# Shaping a nanobody against a cupin domain

Our target is a cupin type-2 domain-containing protein from the Bacteroidota/Chlorobiota group. The site we care about is a patch of strands and loops where aromatic side chains lie among acidic ones.

Here is the target: MKTIIKAQALDEKYFEEDCFITEILNSRESPELSVSKARVEPGVTTILHRLKDTDEKYYILTGIGEMEIDRKRVGEVRSGDFVIIPKNATQRIKNIGTDDLVFLCICFPRFTIENYIEVKE

And here is our starting binder, a 126-residue nanobody: QVQLVESGGGLVQAGDSLRLSCAASGRTDRIRRTAWFRQAPGKEREFVAAIHRNGRIIYYADSVRGRFTISKDNAKNTVNLRMNSLKSEDTAIYYCAAVTRVGFDDYEQESNYDYWGQGTQVTVSS

A model of the two together, with the target as the first chain:
């Protein structure tokens, strides 16, 4: 089993019109948890969605975001801030800064496309 | 269900320009990305260009970058491929493809696309 995942070996991909995602750890061999890095360009708001039966945390690496949970603006987030998103809650985040907003997405259990539900406003 | 119909193919000379059009019908609101692929005689079908429904995320194969431009017209439900500076190696059947399912952007993979058109022939003579 690999114990070090090197950043140079990871690929960034665009996901669903709202951000670029680098999956750091997300495999069937680690079903309890996944970790991805998200990058949101200035002025972009991620698509309103919820994760079925999946707890999610954001850890903000850089940039400034405006967080919305359960359709309510819950505040501004900056580098070092930690966001707790309960399972099934709607979520979106807006990059309100002038640089990329970059954060880790930590999901319990691991993220799957089947559990991603786009929500209409 | 989505239906795709290509048009605009034909015979042209090297250096000429040509514009292909892909008309979509059916559940076009479900389309997340539209792409052009091409298949030259005796070769495998290869990726050419793709455009995301947001119109902002666009991809090109290295062999066509700078010569081809993909664009969309939402009012007409069409995706267009403007092909400039055509070369004999651009001779192929050009296919329009679309994906409707949620997922990561595996834009070069044929298996990523749910719907395909019948193709339109482009022949570039020297």
């Amino acid at each position: 089993m690999k114990t070090i995942i090197k950043a140079q070996a990871l690929d960034e991909k665009y996901f669903e019109e709202d951000c670029f995602i680098t999956e750091i750890l997300n495999s069937r061999e680690s079903p309890e948890l996944s970790v991805s890095k998200a990058r949101v360009e200035p002025g972009v708001t991620t698509i309103l969605h919820r994760l079925k039966d999946t707890d999610e945390k954001y850890y903000i690496l850089t940039g400034i975001g405006e967080m919305e949970i359960d359709r309510k603006r819950v505040g501004e987030v900056r580098s070092g801030d930690f966001v707790i998103i309960p399972k099934n809650a709607t979520q979106r985040i807006k990059n309100i800064g002038t640089d990329d907003l970059v954060f880790l997405c930590i999901c319990f259990p691991r993220f799957t496309i089947e559990n991603y539900i786009e929500v209409k406003e | 269900q989505v239906q795709l119909v290509e048009s605009g193919g034909g015979l042209v000379q090297a250096g000429d320009s040509l514009r292909l059009s892909c008309a979509a019908s059916g559940r076009t609101d479900r389309i997340r990305r539209t792409a052009w692929f091409r298949q030259a005689p005796g070769k495998e079908r290869e990726f050419v260009a793709a455009i995301h429904r947001n119109g902002r995320i666009i991809y090109y194969a290295d062999s066509v970058r700078g010569r081809f431009t993909i664009s969309k017209d939402n009012a007409k439900n069409t995706v267009n491929l403007r092909m400039n500076s055509l070369k004999s190696e651009d001779t192929a059947i050009y296919y329009c493809a679309a994906v409707t399912r949620v997922g990561f952007d595996d834009y070069e993979q044929e298996s990523n696309y749910d719907y395909w058109g019948q193709g339109t022939q482009v022949t570039v003579s020297s």

Every structure and binding outcome here is computed, and none has been tested at the bench. Numbering runs sequentially along each chain, without an antibody scheme. In each round, a script makes swaps in the best design so far, the incumbent.

## Round 1: F104Y

We begin in CDR3, where Phe104 rests against the target's Lys13, Phe15, Ile21 and Glu23. With F104Y, this binder is predicted to grip about the same. Tyrosine keeps those contacts and adds a hydrogen bond to Glu23, perhaps worth little more than the bonds to water it replaces. We keep phenylalanine.

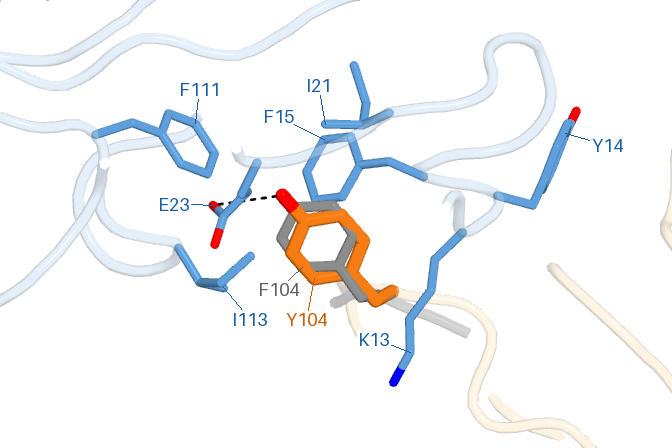
F104Y, with the old side chain gray and the new one orange, beside target Lys13, Phe15, Ile21 and Glu23 in blue. Only one of the repeated predictions is pictured each time, with dashes for its possible hydrogen bonds; some don't hold up in repeat predictions, and the text doesn't count them.

## Round 2: V102Y, G103R, F104M

Now Phe104 changes along with Val102, which leans on target Phe15 and Tyr116, and Gly103, which grazes target Phe15, Glu16 and Ile113. The computed call: far worse. The variant has no reliable placement, so crowding in CDR3 is only a guess.

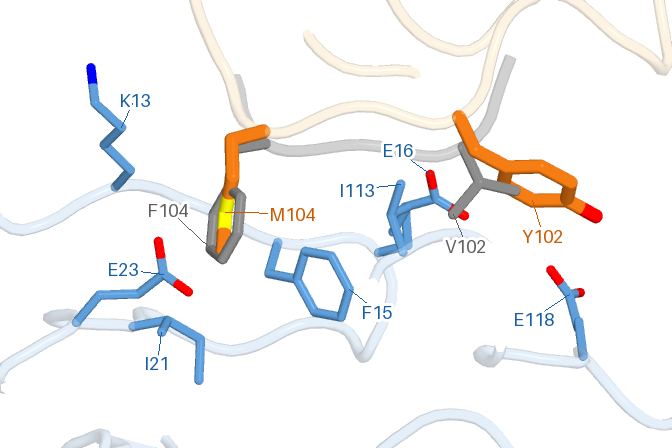
F104M and V102Y near target Phe15, Ile21 and Ile113.

## Round 3: R32K, R101S, G103L

Arg32, in CDR1, contacts target Glu16 and forms a salt bridge with Glu118. In CDR3, Arg101 and Gly103 both brush that same Glu16. Against the incumbent, this variant's modeled hold is far looser. No dependable complex emerges, and we cannot single out a swap.

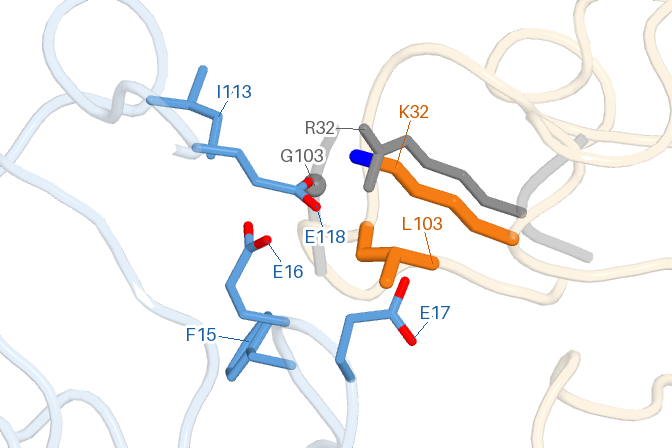
G103L and R32K near target Phe15, Glu16 and Glu118.

## Round 4: I57L, F104W, D106Y

Here the ring at 104 grows, and we replace CDR2's Ile57, which touches target Tyr14, and CDR3's Asp106, which pairs with target Lys13. By prediction, the variant may well bind far less tightly. Its position is uncertain, leaving no contacts to explain the loss.

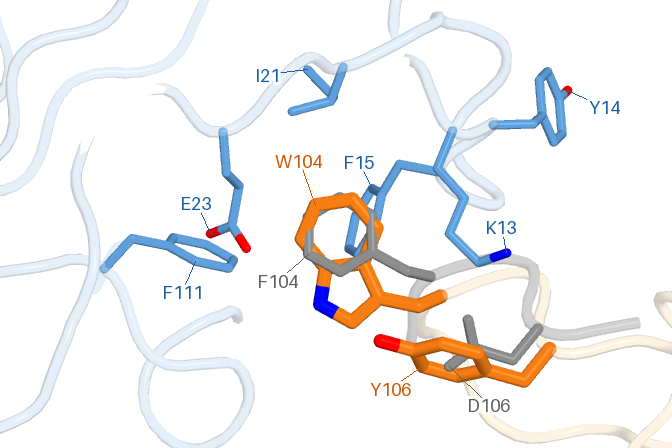
F104W and D106Y near target Lys13, Phe15 and Ile21.

## Round 5: N54P

Asn54, in CDR2, hydrogen-bonds to target Tyr14. The binder bearing N54P is predicted to engage more tightly than the incumbent. Proline gives up that bond and settles against target Asp18, while the binder's Phe104 gains contact with target Phe111. Proline restricts the backbone, so it may steady a useful loop shape. This is our new incumbent.

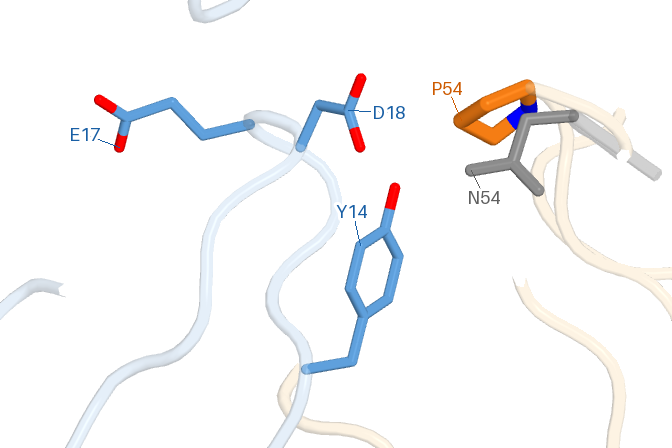
N54P beside target Tyr14, Glu17 and Asp18.

## Round 6: R32Y

Back to Arg32, with its contact to target Glu16 and salt bridge to Glu118. Of the incumbent and the R32Y variant, the better predicted binder is the incumbent, by far. The variant cannot be placed with confidence. Plausibly, this design misses a positive charge beside those glutamates.

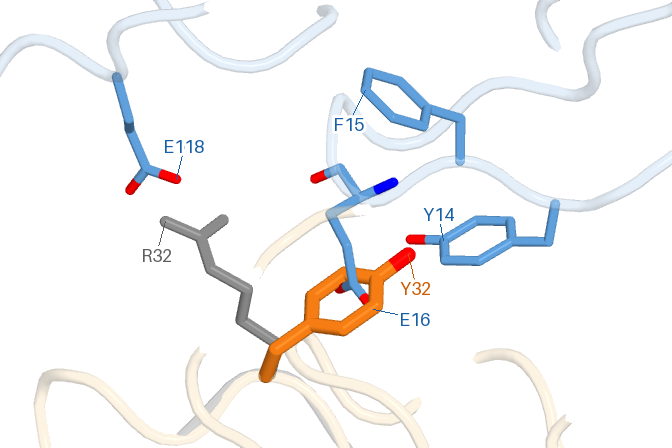
R32Y laid onto the earlier design's pose, near target Glu16 and Glu118.

## Round 7: V102I, D106E, Q109K

These swaps all sit in CDR3. Val102 now touches target Phe15, Ile113 and Tyr116, while Asp106 and Gln109 have no lasting partner in this incumbent. With these swaps, the expected grip is about the same. Ile102 keeps Phe15 and Tyr116, Glu106 forms a salt bridge with target Lys13, and Lys109 finds no stable contact. A new salt bridge, then, need not bring a net gain. The incumbent stays.

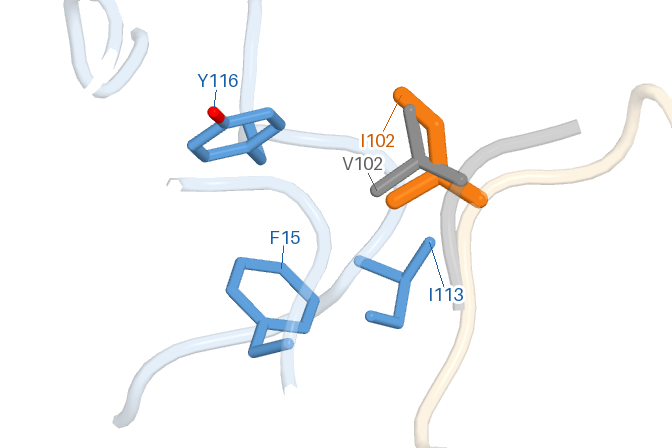
V102I beside target Phe15, Ile113 and Tyr116.

## Round 8: P54L, F104W, D105S

Pro54 meets target Asp18, and Phe104 fills the patch around target Phe15 and Ile21. Next door, Asp105 lies against target Tyr14, their backbones hydrogen-bonded. The predicted call: far worse. We get no trustworthy pose. Tryptophan at 104 has now appeared in two large losses, but never alone.

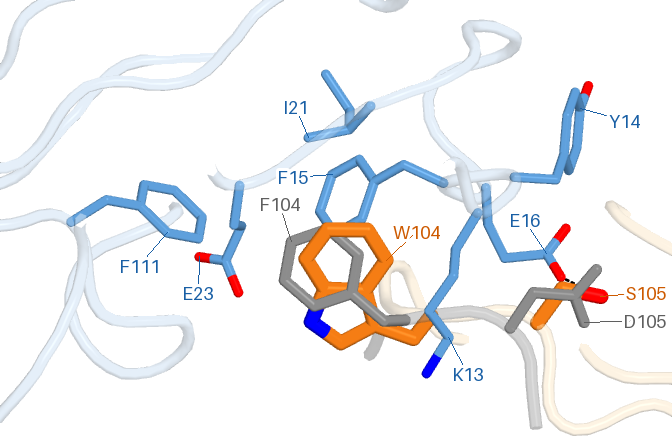
F104W and D105S near target Tyr14, Phe15 and Ile21.

## Round 9: I57Q, G103A, F104Y

Ile57 lies against target Tyr14 and Phe20, while Gly103 and Phe104 sit by target Phe15. Judged against the incumbent, the variant's computed hold is far looser, and its placement is unresolved. Since F104Y alone was tolerated earlier, suspicion falls on making 57 polar or giving 103 a side chain.

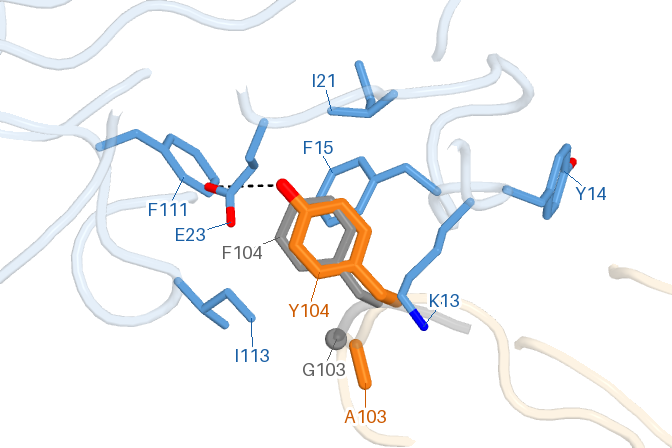
F104Y and G103A near target Phe15, Ile21 and Ile113.

## Round 10: R53Q, P54L, V102F

In CDR2, Arg53 pairs with target Glu118 and Pro54 touches target Asp18. Val102 sits against target Phe15, Ile113 and Tyr116. The model suggests this variant may well bind far less tightly, and offers no firm pose. Lost charge, a freer loop or extra bulk could each contribute.

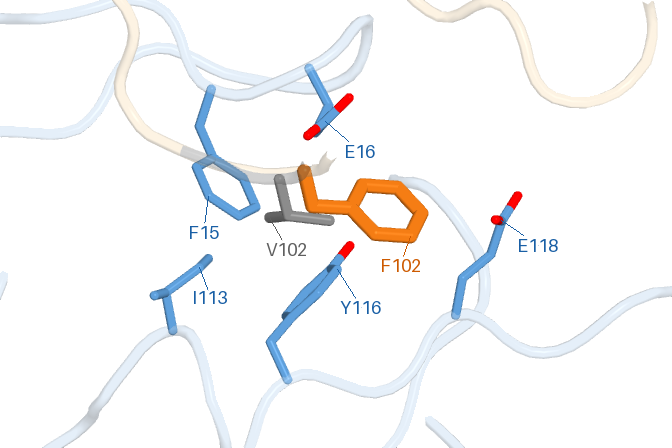
V102F near target Phe15, Ile113 and Tyr116.

## Round 11: R32N, Y59W, F104G

We replace Arg32, the partner of target Glu118, and CDR2's Tyr59, which skims target Tyr14 and Phe20, along with Phe104 on its hydrophobic patch. This binder is expected to engage far less tightly than the incumbent. There are no reliable contacts to inspect, though removing both a charge and a well-packed ring seems likely to be costly.

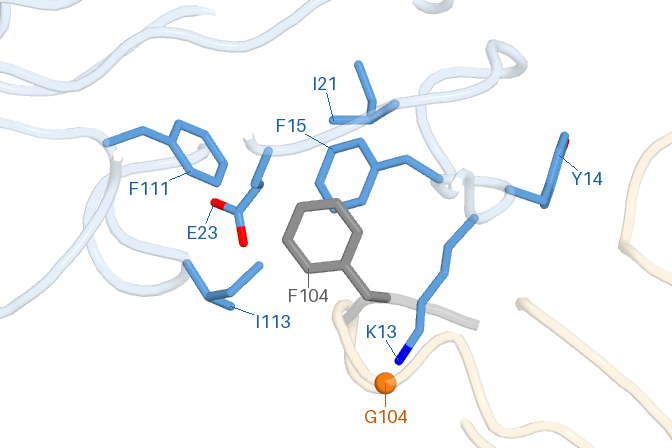
F104G laid onto the earlier design's pose, near target Phe15, Ile21 and Phe111.

## Round 12: R32L, I57Y, G103L

Again we change Arg32 by the target's glutamates, this time with Ile57 by target Tyr14 and Phe20, and Gly103 by target Glu16. Of the two designs, the prediction strongly prefers the incumbent. The variant finds no convincing fit, so the cause stays open.

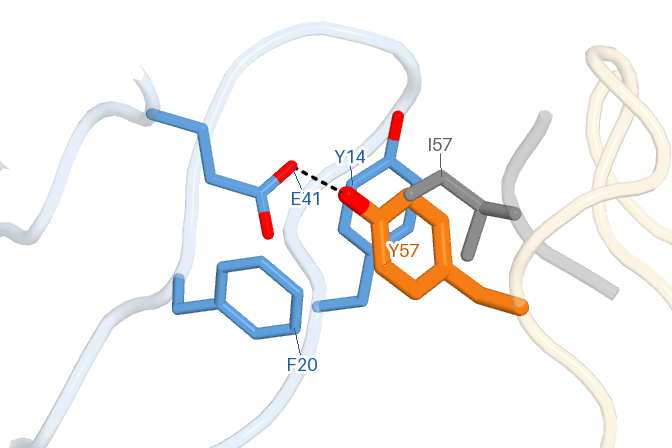
I57Y near target Tyr14, Phe20 and Glu41.

## Round 13: V102I, D105G, D106E

Val102 touches target Phe15, Ile113 and Tyr116, Asp105 bonds to the backbone of target Tyr14, and Asp106 lacks a steady partner. With these swaps, the binder is predicted to grip better, and we carry them all forward.

Ile102 and Glu106 make the same contacts as in round 7. Gly105 lets go of Tyr14, while the binder's His52 gains a hydrogen bond to target Glu16. Glycine may let the loop relax, but round 7 also carried Q109K, so the comparison does not quite isolate D105G.

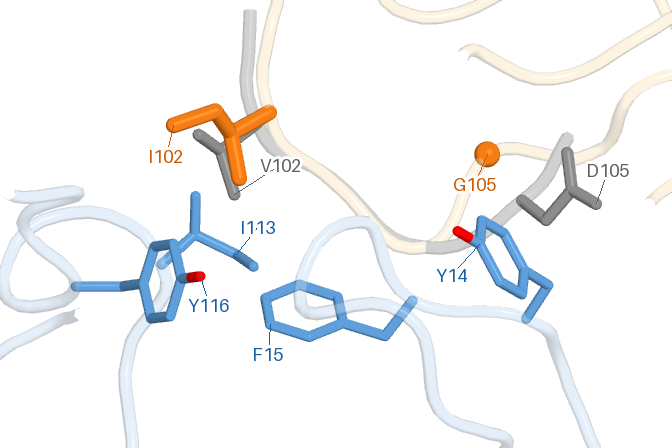
V102I and D105G beside target Tyr14, Phe15, Ile113 and Tyr116.

## Round 14: R30S, R32Y, N112R

Arg32 still contacts target Glu16 and Glu118. Neither Arg30 in CDR1 nor Asn112 in CDR3 consistently reaches the target. The computed call: better. This becomes the incumbent.

Tyr32 lies against both glutamates and hydrogen-bonds to Glu118. Target Glu16 gains a salt bridge from Arg112, contact with Ile102 and a backbone hydrogen bond with Gly103. Meanwhile, Pro54 loses a contact with target Tyr14, and Phe104 one with target Ile113.

Remember that R32Y alone fared badly. Perhaps Arg112 now supplies the missing charge, although R30S and the swaps kept from round 13 could also matter.

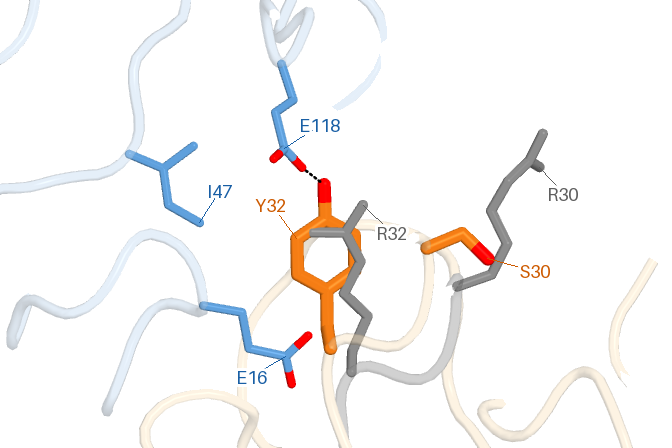
R32Y and R30S with target Glu16, Ile47 and Glu118.

## Round 15: R53Y, R56I, F104A

In CDR2, Arg53 forms a salt bridge with target Glu118, and Arg56 does so with target Asp18 and Glu41. Phe104 rests on target Lys13, Phe15 and Ile21. Against the incumbent, the variant's predicted hold is far looser. No credible pose remains, plausibly because charge pairing and hydrophobic packing go together in one blow.

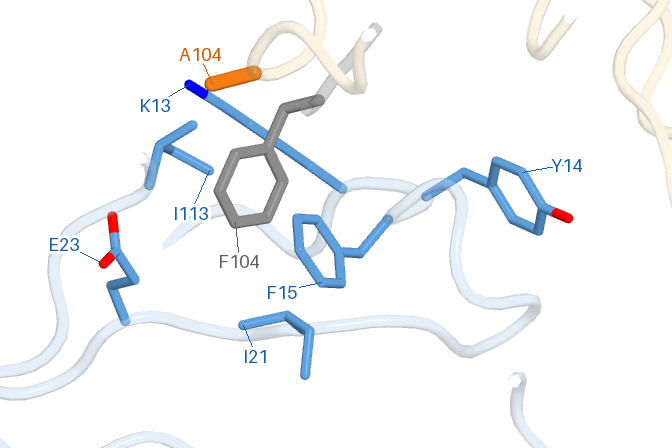
F104A laid onto the earlier design's pose, near target Lys13, Phe15 and Ile21.

## What this target wants

The best design comes from round 14 and carries R30S, R32Y, N54P, V102I, D105G, D106E and N112R. It is predicted to bind far better than the start, and its interface is modeled with confidence.

Here is its sequence: QVQLVESGGGLVQAGDSLRLSCAASGRTDSIYRTAWFRQAPGKEREFVAAIHRPGRIIYYADSVRGRFTISKDNAKNTVNLRMNSLKSEDTAIYYCAAVTRIGFGEYEQESRYDYWGQGTQVTVSS

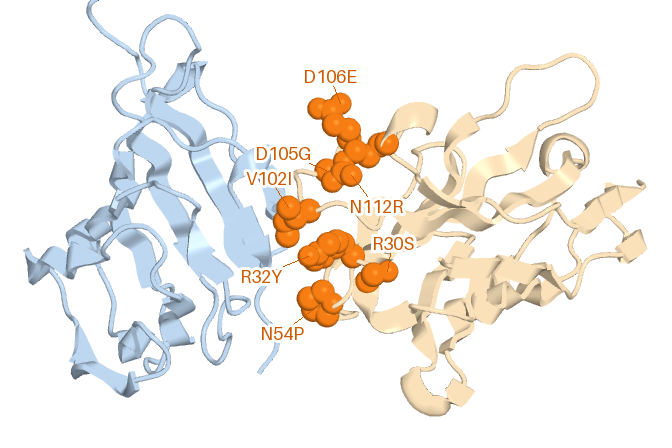
The whole final complex, with the target pale blue, the binder pale orange and side chains that differ from the start as orange spheres.

So what do the predictions favor? First, positive charge facing the target's acids: binder Arg33 and Arg112 at Glu16, Arg53 at Glu118, and Arg56 at Asp18 and Glu41. Binder Asp29 makes the reverse pairing with target Lys120.

Second, they favor close packing on the target's aromatics. The binder's His52 and Ile57 cover Tyr14, and valine or isoleucine at 102 meets Phe15 and Tyr116. Binder position 104 suits phenylalanine, with tyrosine an even trade when tried alone.

Third, loop shape seems to count. The favored binder has proline at 54 and glycine at 103, where its backbone bonds to target Glu16. Gly105 and Glu106 make no steady contact in the final model, so any benefit is probably indirect.

The predictions discourage any side chain at 103, aromatics at 102, stripping the ring from 104 or enlarging it to tryptophan, and replacing Ile57 or the CDR2 arginines, though all those warnings come from combined swaps. Finally, be wary of removing Arg32 on its own. Tyrosine is favored there only in a design with other changes, including a new arginine facing the same acidic patch.